# Mutating a minibinder against a polymorphic toxin deaminase

The binder covered a helical surface on the nucleic acid/nucleotide deaminase of a Micromonosporaceae polymorphic toxin system. Alanines and glycines lay there among leucines and valines, along with several arginines and histidines.

Target sequence: MSMASVAAGLRTVLDGIARTRAGAAAGVEAAIRARDRLTAVTASSRHPLVDQALQHVTAAIERLQVADRDAALAASALVAYGRTLGISLPVPPPVSAPTRGAAPVPSWIRQTGQDLPTRPDDHGPTHGQAFDSTGRPLSAEPWRSGRNIASTSDLRPIPGLKGFPWTLTDHVESRAAQQMRRPGAPREVSLVVNKEPCTDDPYGCDRILRHIIPAGSRLTIYVRDPDAPAGVRTVGQYEGTGKGIVS

Starting binder, 68 residues: MEEPSSSKEELIARFFLFLAPISQNGSIETSIKAFKMAADILDNFESMTEEQLRDRLEKIIRELEELQ

Co-folded model of the target and the binder:
């Protein structure tokens, strides 16, 4: 079998996966709309069929989301296989953000949460590692918090917020945002950390982080949590506004 | 004995119960189509009479059975 024939076959399978995934995403949106509408039109009903119908729609949403995640994994495996043969294949679209069904935490997020250094007595630097939507790490090693791990040279005071947070240079979250500002950076990034981002600080991530992420990009932060079923939990999703970035 | 059995709420709930085996055992493609049709009906739910809803749902059920 020629390499041209193998490449054509892989591209055909990837195209089929992409069409199935686009359909599944549209189906999830339709099913959520149907569930919301069913709830609204039956709000005064106690009929047991209504409760059963709502349970079935919820299960269908979960099944479609699992199918999308499985298809994404298959596509990623095909891309990786093609790369070993010298064949360049299109990168699969990211898995959609969870809506109403619990999405499983990807294995590479769970594994990273296990592998990050522990912080005995809640002391020591924060460690974090960021990934694109396919699980490719943005750095060879996890980042550690510390002086000047992130550049602020392309940042400006954020309109409507007082002050400029001098500690931005020291946080792994800021380093992830810096990577997302680089040309050609992935638009979807996941960051796994071993310490919850500070929300009490007037310069904490909740106030600032989304404004130093480019518009159209998204950062999802997971924290190691041994009590969570997956060993990690989502701390936040930050849709970038770009308001703190020099254009 | 039997409630007015043809209320719109009962009809739509029965339709979603018909969808359950399709969504559990049928193709992903058929499930997607079924939920798009359901959402479209529910967008017009208030403006439909009970008879219009029944007729529309019966057409959709036949169409989905043909895809099985």
């Amino acid at each position: 079998m020629s390499m041209a024939s193998v490449a054509a076959g892989l591209r055909t399978v990837l195209d089929g996966i992409a069409r199935t995934r686009a359909g599944a995403a549209a189906g999830v949106e339709a099913a959520i709309r149907a569930r919301d509408r069913l709830t609204a039109v039956t709000a005064s009903s106690r009929h047991p069929l209504v409760d059963q119908a709502l349970q079935h729609v919820t299960a269908a949403i979960e099944r479609l989301q699992v199918a999308d995640r499985d298809a994404a994994l298959a596509a990623s495996a095909l891309v990786a296989y093609g790369r070993t043969l010298g064949i360049s294949l299109p990168v699969p679209p990211p898995v959609s953000a969870p809506t109403r069904g619990a999405a499983p935490v990807p294995s590479w997020i769970r594994q990273t949460g296990q592998d990050l250094p522990t912080r005995p007595d809640d002391h020591g630097p924060t460690h974090g590692q960021a990934f694109d939507s396919t699980g490719r790490p943005l750095s060879a090693e996890p980042w550690r918090s510390g002086r000047n791990i992130a550049s602020t040279s392309d940042l400006r005071p954020i309109p409507g917020l007082k002050g400029f947070p001098w500690t931005l240079t020291d946080h792994v979250e800021s380093r992830a945002a810096q990577q997302m500002r680089r040309p050609g950076a992935p638009r979807e990034v996941s960051l796994v950390v071993n310490k919850e981002p500070c929300t009490d600080d007037p310069y904490g991530c909740d106030r600032i982080l989304r404004h130093i992420i480019p518009a159209g990009s998204r950062l999802t932060i997971y924290v190691r949590d041994p009590d969570a079923p997956a060993g990690v939990r989502t701390v936040g999703q930050y849709e970038g506004t770009g308001k703190g970035i020099v254009s | 004995m039997e409630e007015p059995s043809s209320s719109k709420e009962e009809l739509i709930a029965r339709f979603f119960l018909f969808l359950a085996p399709i969504s559990q055992n049928g193709s992903i493609e058929t499930s997607i189509k079924a939920f798009k049709m359901a959402a479209d009906i529910l967008d017009n739910f208030e403006s439909m009479t009970e008879e219009q809803l029944r007729d529309r749902l019966e057409k959709i059920i036949r169409e989905l059975e043909e895809l099985q």

All structures, and all verdicts on whether binding rose, fell or held, were computed rather than measured. Each variant was made from the best design so far and compared with it.

## E9R, F16L, L42F and E46Q

Per the model, E9R, F16L, L42F and E46Q together probably impaired recognition of the target. Binder Phe16 had rested against target Ala34, Leu38, Ala53 and Val57, and binder Leu42 against an overlapping patch. The variant could not be placed reliably, and no single mutation could be blamed.

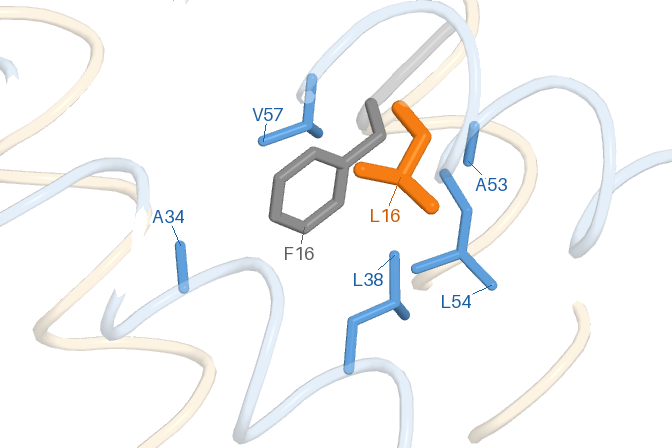
F16L laid onto the earlier pose, with the old side chain gray, the new one orange, and target Ala34, Leu38, Ala53 and Val57 blue. Here and below, any dashes link polar atoms that lie close in one sampled model; only those that persist from model to model count as bonds in the text.

## I32L, F35T, D43E and F45L

Against the target, I32L, F35T, D43E and F45L made for a worse predicted binder, with no dependable docking. Binder Phe35 had covered target Ala30, Ala31, Val57 and Ala60. Small, polar threonine would plausibly cover that patch poorly, though its effect was not isolated.

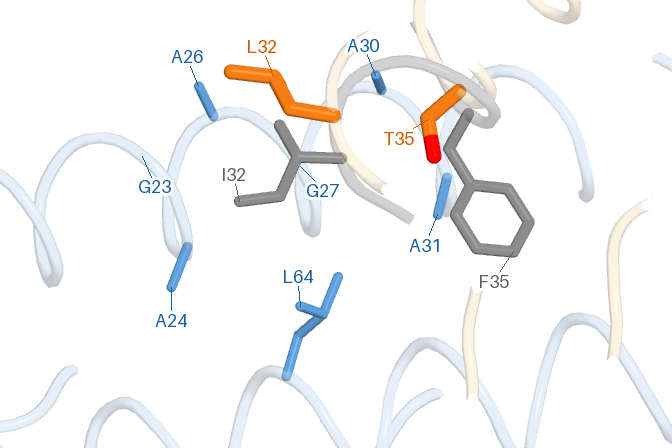
F35T and I32L near target Gly23, Gly27, Ala30 and Ala31.

## E9M and Q24L

For E9M with Q24L, the model expected binding to fall. Binder Glu9 had leaned on target Thr42, while binder Gln24 grazed target His56 and Arg63. Both replacements were nonpolar, but the complex was too uncertain to explain the loss.

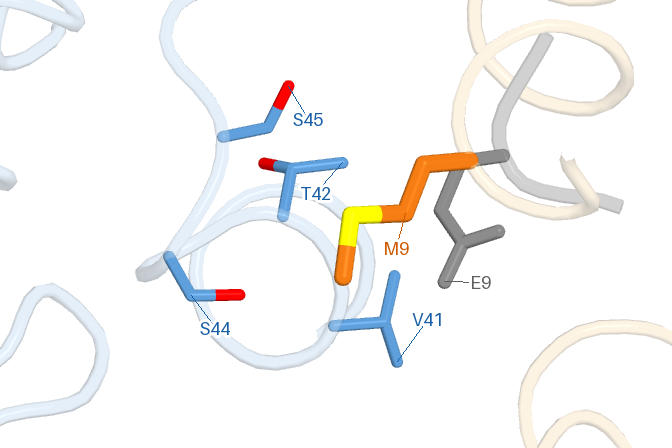
E9M near target Val41, Thr42 and Ser45.

## L42V and D43N

The L42V and D43N changes seemed to hurt predicted binding, and left the binder's position unresolved. Binder Leu42 had met target Ala34, Arg37 and Leu38, and binder Asp43 had formed a salt bridge with that arginine. Valine's shorter reach or asparagine's lack of charge could have contributed.

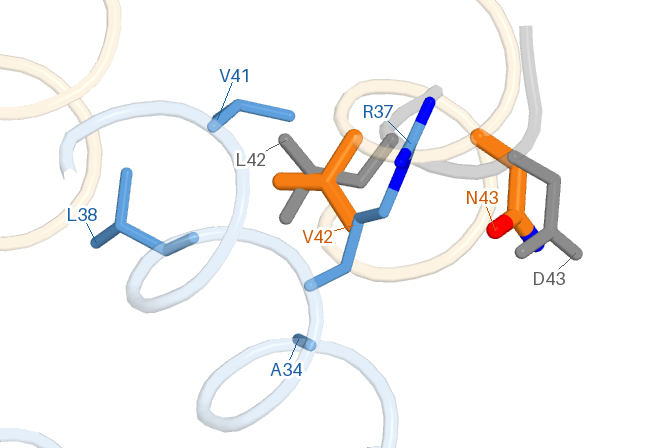
L42V and D43N near target Ala34, Arg37 and Leu38.

## E9Q, F16A, I28V and F45L

The computed call for E9Q, F16A, I28V and F45L was that binding went down. Three nonpolar binder side chains shrank: Phe16, Ile28 beside target Leu64, and Phe45 beside target Val41. Lost packing was a reasonable guess, but no trustworthy complex emerged to support it.

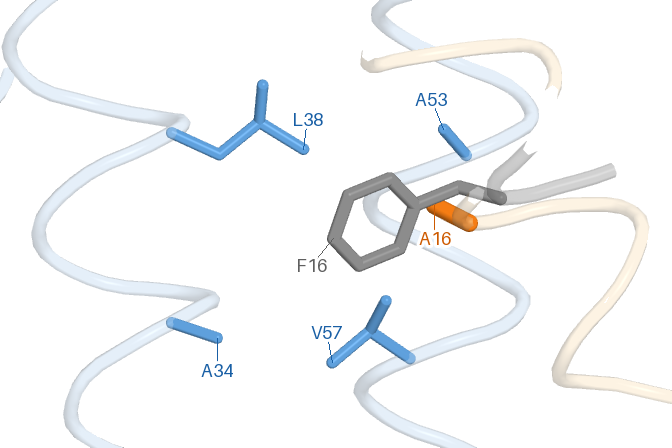
F16A near target Ala34, Leu38, Ala53 and Val57.

## F16S

What F16S produced was weaker predicted binding, with no settled placement. Serine offered a small hydroxyl group where the ring had met target Ala34, Leu38, Ala53 and Val57, suggesting that this patch needed nonpolar bulk. The starting binder remained the best design so far.

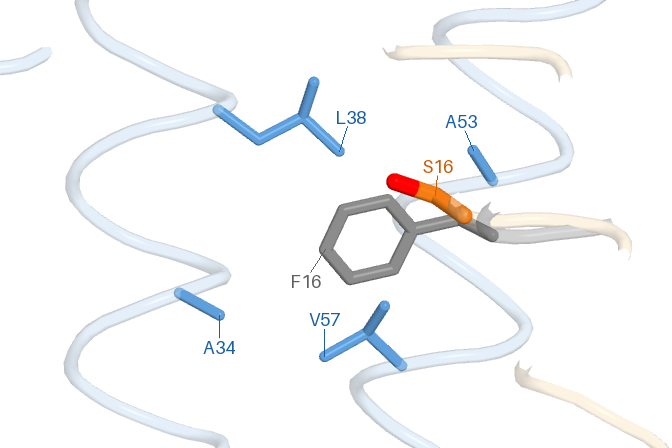
F16S near target Ala34, Leu38, Ala53 and Val57.

## I41L

Per the model, I41L probably enhanced recognition of the target, and it was carried forward. Neither side chain touched the target consistently. Nearby, binder Asp40 gained a salt bridge with target Arg33, while binder Leu42 lost target Ala34. Leucine generally suits helices better than isoleucine, so it may have acted indirectly through the binder's second helix.

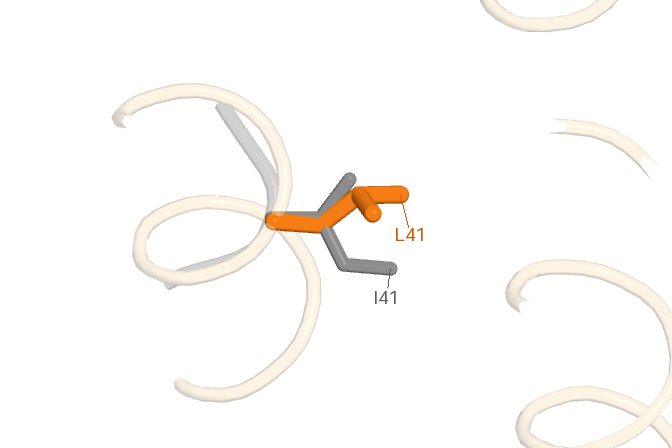
I41L, with no target residue close enough to be drawn.

## E2D, Q24A, G26Y and F45H

Together, E2D, Q24A, G26Y and F45H made for a far worse predicted binder that could not be docked with confidence. In the binder's loop, the Gly26 backbone had hydrogen-bonded to target Arg63. Tyrosine may have strained that turn, and the more polar histidine may have suited target Val41 less well than phenylalanine had.

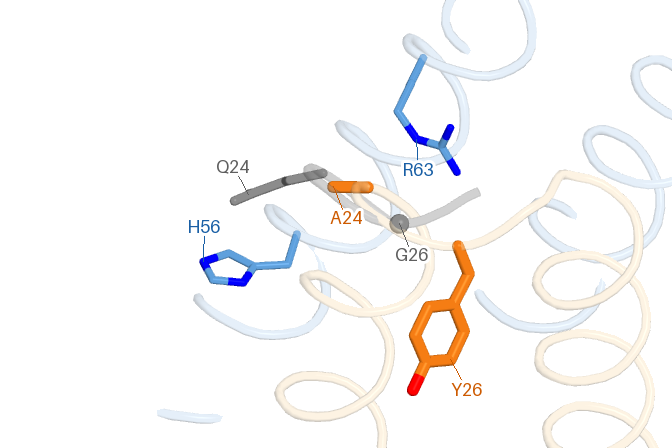
Q24A and G26Y near target His56 and Arg63.

## S6E and K36R

For S6E with K36R, the model expected binding to rise sharply, and both were kept. Binder position 6 made no lasting contact. Binder Lys36 had rested on target Ala30, whereas arginine only brushed target Ala26, Ala30 and Arg33.

Packing spread elsewhere, as binder Ile28, Ile32 and Phe35 gained target Gly23, Ala26 and Ala34 respectively, although binder Ser23 lost its backbone hydrogen bond to target Arg63. The second helix may have seated better, but neither mutation could be credited alone.

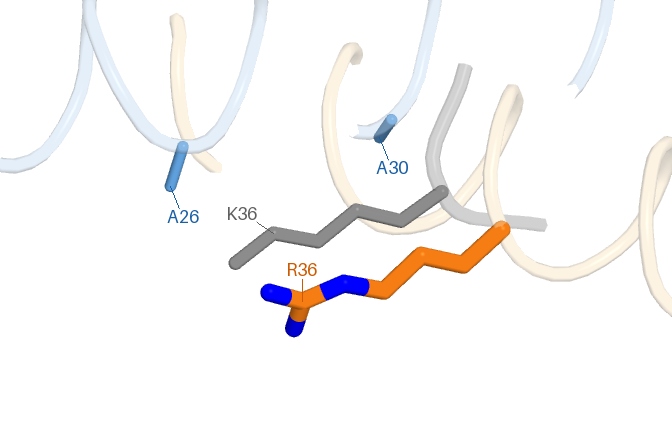
K36R near target Ala26 and Ala30.

## E10L

The E10L change seemed to do little to predicted binding and was not kept. Binder Glu10 had both touched and hydrogen-bonded to target His47. Leucine preserved only the packing, suggesting that the hydrogen bond was dispensable.

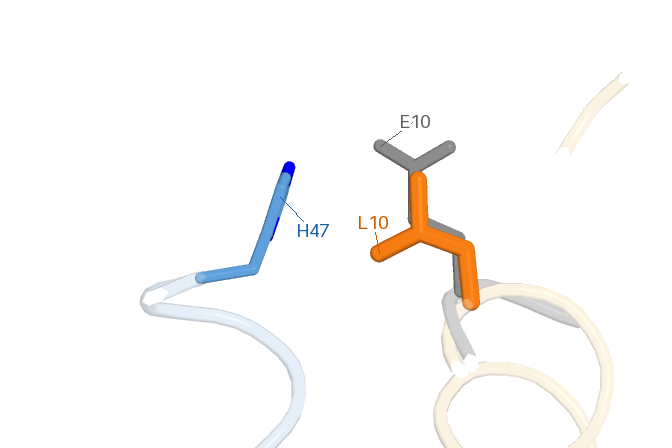
E10L beside target His47.

## I28L and A39W

The computed call for I28L with A39W was that binding went far down. Binder Leu28 added target Thr20 and Ala24 to the existing Gly23 contact, and binder Trp39 met target Arg33 and Ala34 as alanine had. However, binder Phe35 lost target Ala34. The bulky tryptophan might have displaced it, though the two mutations were not separated.

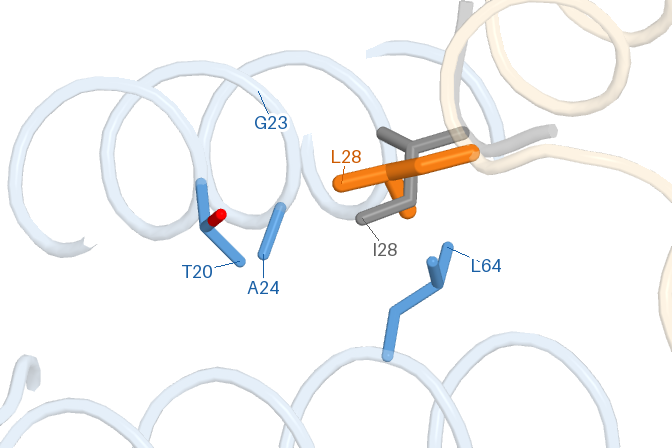
I28L near target Thr20, Gly23, Ala24 and Leu64.

## F35M and R36Q

What F35M and R36Q produced was much weaker predicted binding. Binder Met35 retained target Ala31 and Ala60 but gave up Ala30, Ala34 and Val57, while binder Gln36 settled against target Ala30. Contacts with target Arg63 also rearranged. Losing the ring's broad coverage was a plausible cause, though losing the arginine could also have mattered.

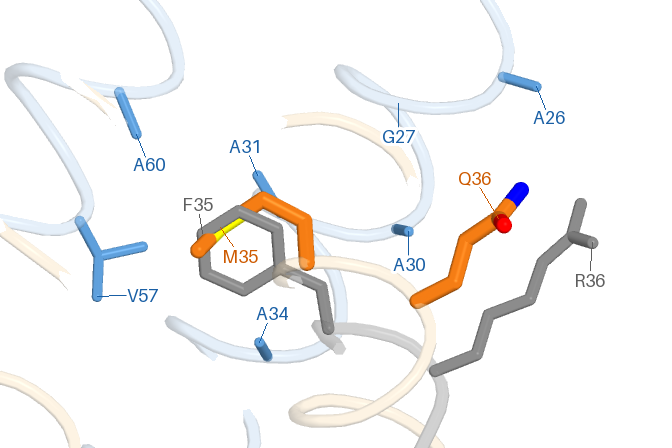
F35M and R36Q near target Ala30, Ala31, Ala34, Val57 and Ala60.

## S5R, E9V, L17I and M48L

Per the model, S5R, E9V, L17I and M48L probably enhanced recognition, and all four were carried forward. On the binder's first helix, Ile17 reached target Leu49 and Ala53 as well as the Gln52 and His56 that leucine had met. Binder Val9 kept target Ser45 but lost Thr42, and binder loop positions 5 and 48 had no regular partners.

The wider packing at position 17 may have helped, although it was not tested alone, and binder Ile12 and Ala13 lost target Leu38 and Val50 respectively.

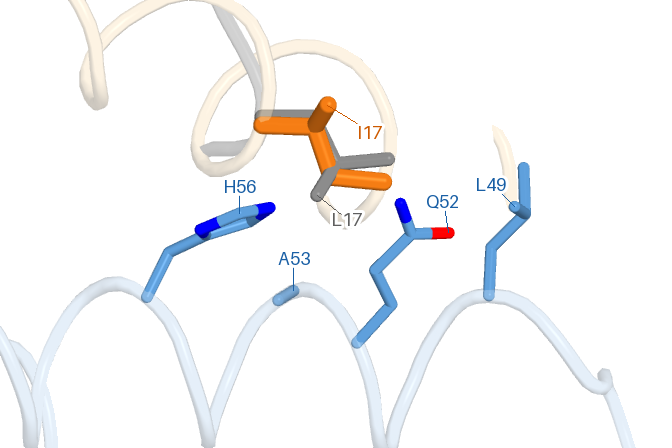
L17I near target Leu49, Gln52, Ala53 and His56.

## R14E, A20S, I28T and L42F

Against the target, R14E, A20S, I28T and L42F made for a far worse predicted binder. Binder Thr28 only skimmed target Gly23 and Ala24, where isoleucine had sat against Gly23 and Leu64. Binder Glu14 kept target Leu49, binder Ser20 added a hydrogen bond to target His56, and binder Phe42 added target Val41. Lost packing at position 28 or crowding at 42 might have outweighed these additions.

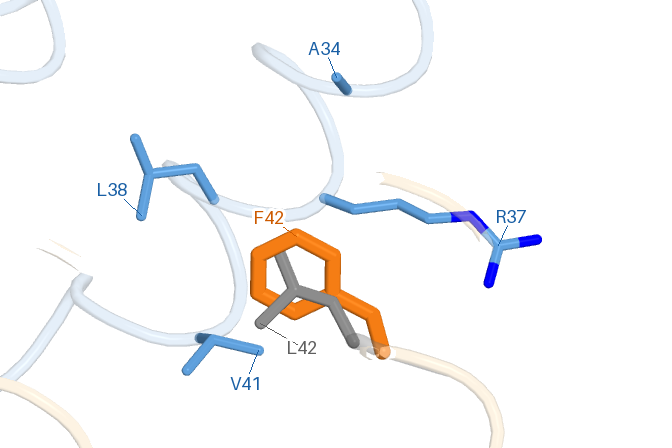
L42F near target Arg37, Leu38 and Val41.

## V9W, I17T, I28Q and A39D

For V9W, I17T, I28Q and A39D, the model expected binding to fall steeply, and found no reliable arrangement. Binder Ile17, Ile28 and Ala39, all nonpolar contacts, became polar or charged, while a large ring replaced the valine beside target Ser45. Any of these could have contributed.

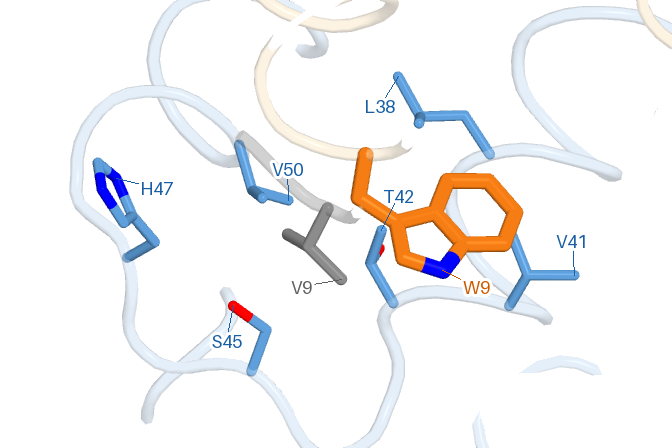
V9W near target Thr42, Ser45 and His47.

## F16L and A20S

The F16L and A20S changes seemed to hurt predicted binding badly. Binder Leu16 kept target Leu38, Ala53 and Val57 but no longer reached Ala34, which binder Phe35 also lost. Binder Ser20 stayed against target His56 and added a hydrogen bond to it.

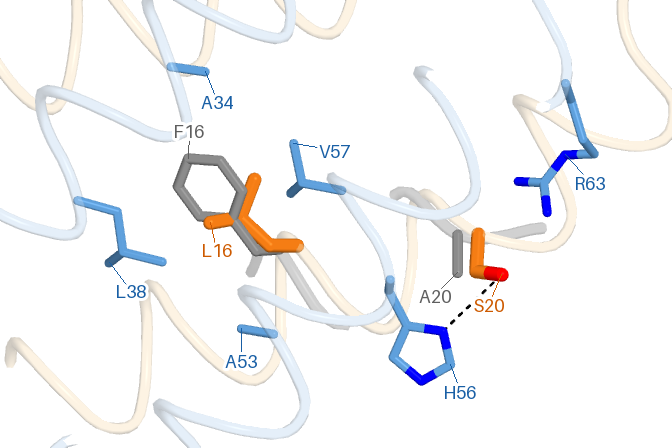
F16L and A20S near target Ala34, Leu38, Ala53, His56 and Val57.

## A20S

The computed call for A20S alone was that binding stayed about flat, and it was not kept. Serine again hydrogen-bonded to target His56, apparently without net benefit, perhaps because its hydroxyl had to give up water. This pointed to F16L as the likely cause of the preceding loss.

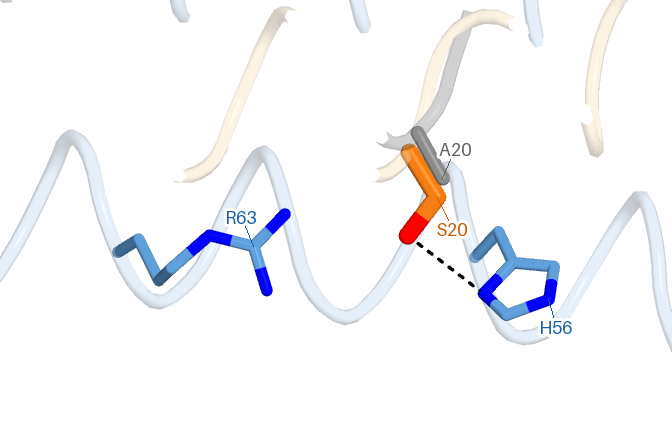
A20S near target His56 and Arg63.

## M1N and I32V

What M1N and I32V produced was essentially unaltered predicted binding, and neither was kept. Binder position 1 had no stable contact. Binder Val32 retained target Ala26 and Gly27 while losing Gly23, suggesting some tolerance for a shorter nonpolar side chain.

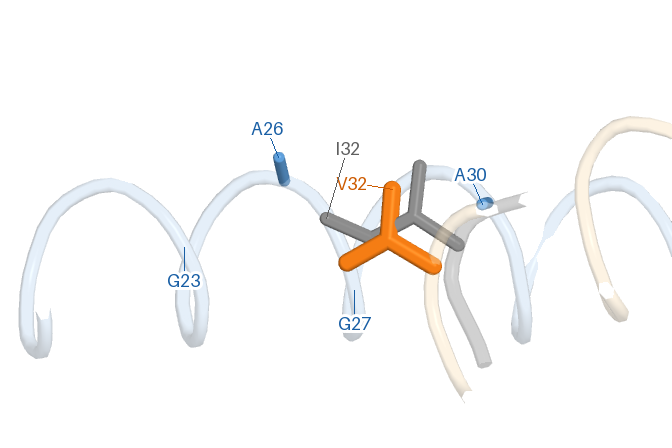
I32V near target Gly23, Ala26 and Gly27.

## The design with S5R, S6E, E9V, L17I, K36R, I41L and M48L

The best design overall carried these seven mutations. It was predicted to bind far better than the starting binder, with a confidently modelled interface.

Final sequence: MEEPRESKVELIARFFIFLAPISQNGSIETSIKAFRMAADLLDNFESLTEEQLRDRLEKIIRELEELQ

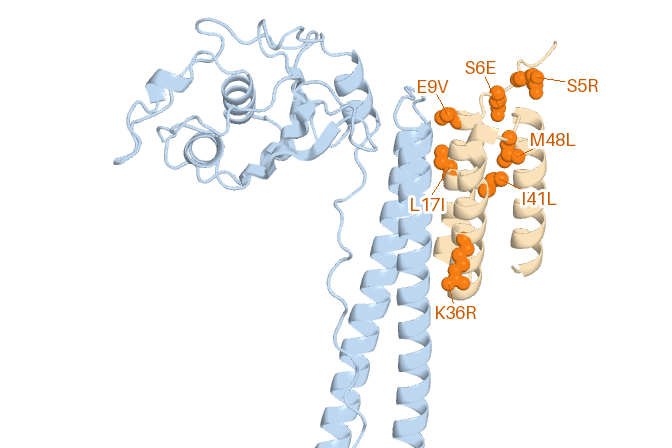
The whole final complex, with the target pale blue, the binder pale orange and side chains that differ from the start as orange spheres.

## What the predictions favored

The predictions favored phenylalanine at binder positions 16 and 35, covering the nonpolar surface around target Ala34 and Val57. Every variant that replaced either ring fared worse, although only position 16 was changed alone. Around these rings, the preferred design placed binder Ile17 against target Leu49 and Ala53, Ile28 against target Gly23 and Leu64, and Leu42 against target Arg37 and Leu38. Isoleucine or valine served at binder position 32.

That design also kept the binder's loop Gly26, its small Ala39 and the salt bridge from its Asp43 to target Arg37, though the evidence for each came from combined mutations. Binder Leu41 and the pair Glu6 and Arg36 were favored despite little direct contact.

The predictions argued against shrinking the rings and, less directly, against polar replacements at binder positions 17 and 28 or bulk or charge at 39. Hydrogen bonds to target His47 and His56 made little apparent difference, so preserving nonpolar coverage appeared to be the higher priority.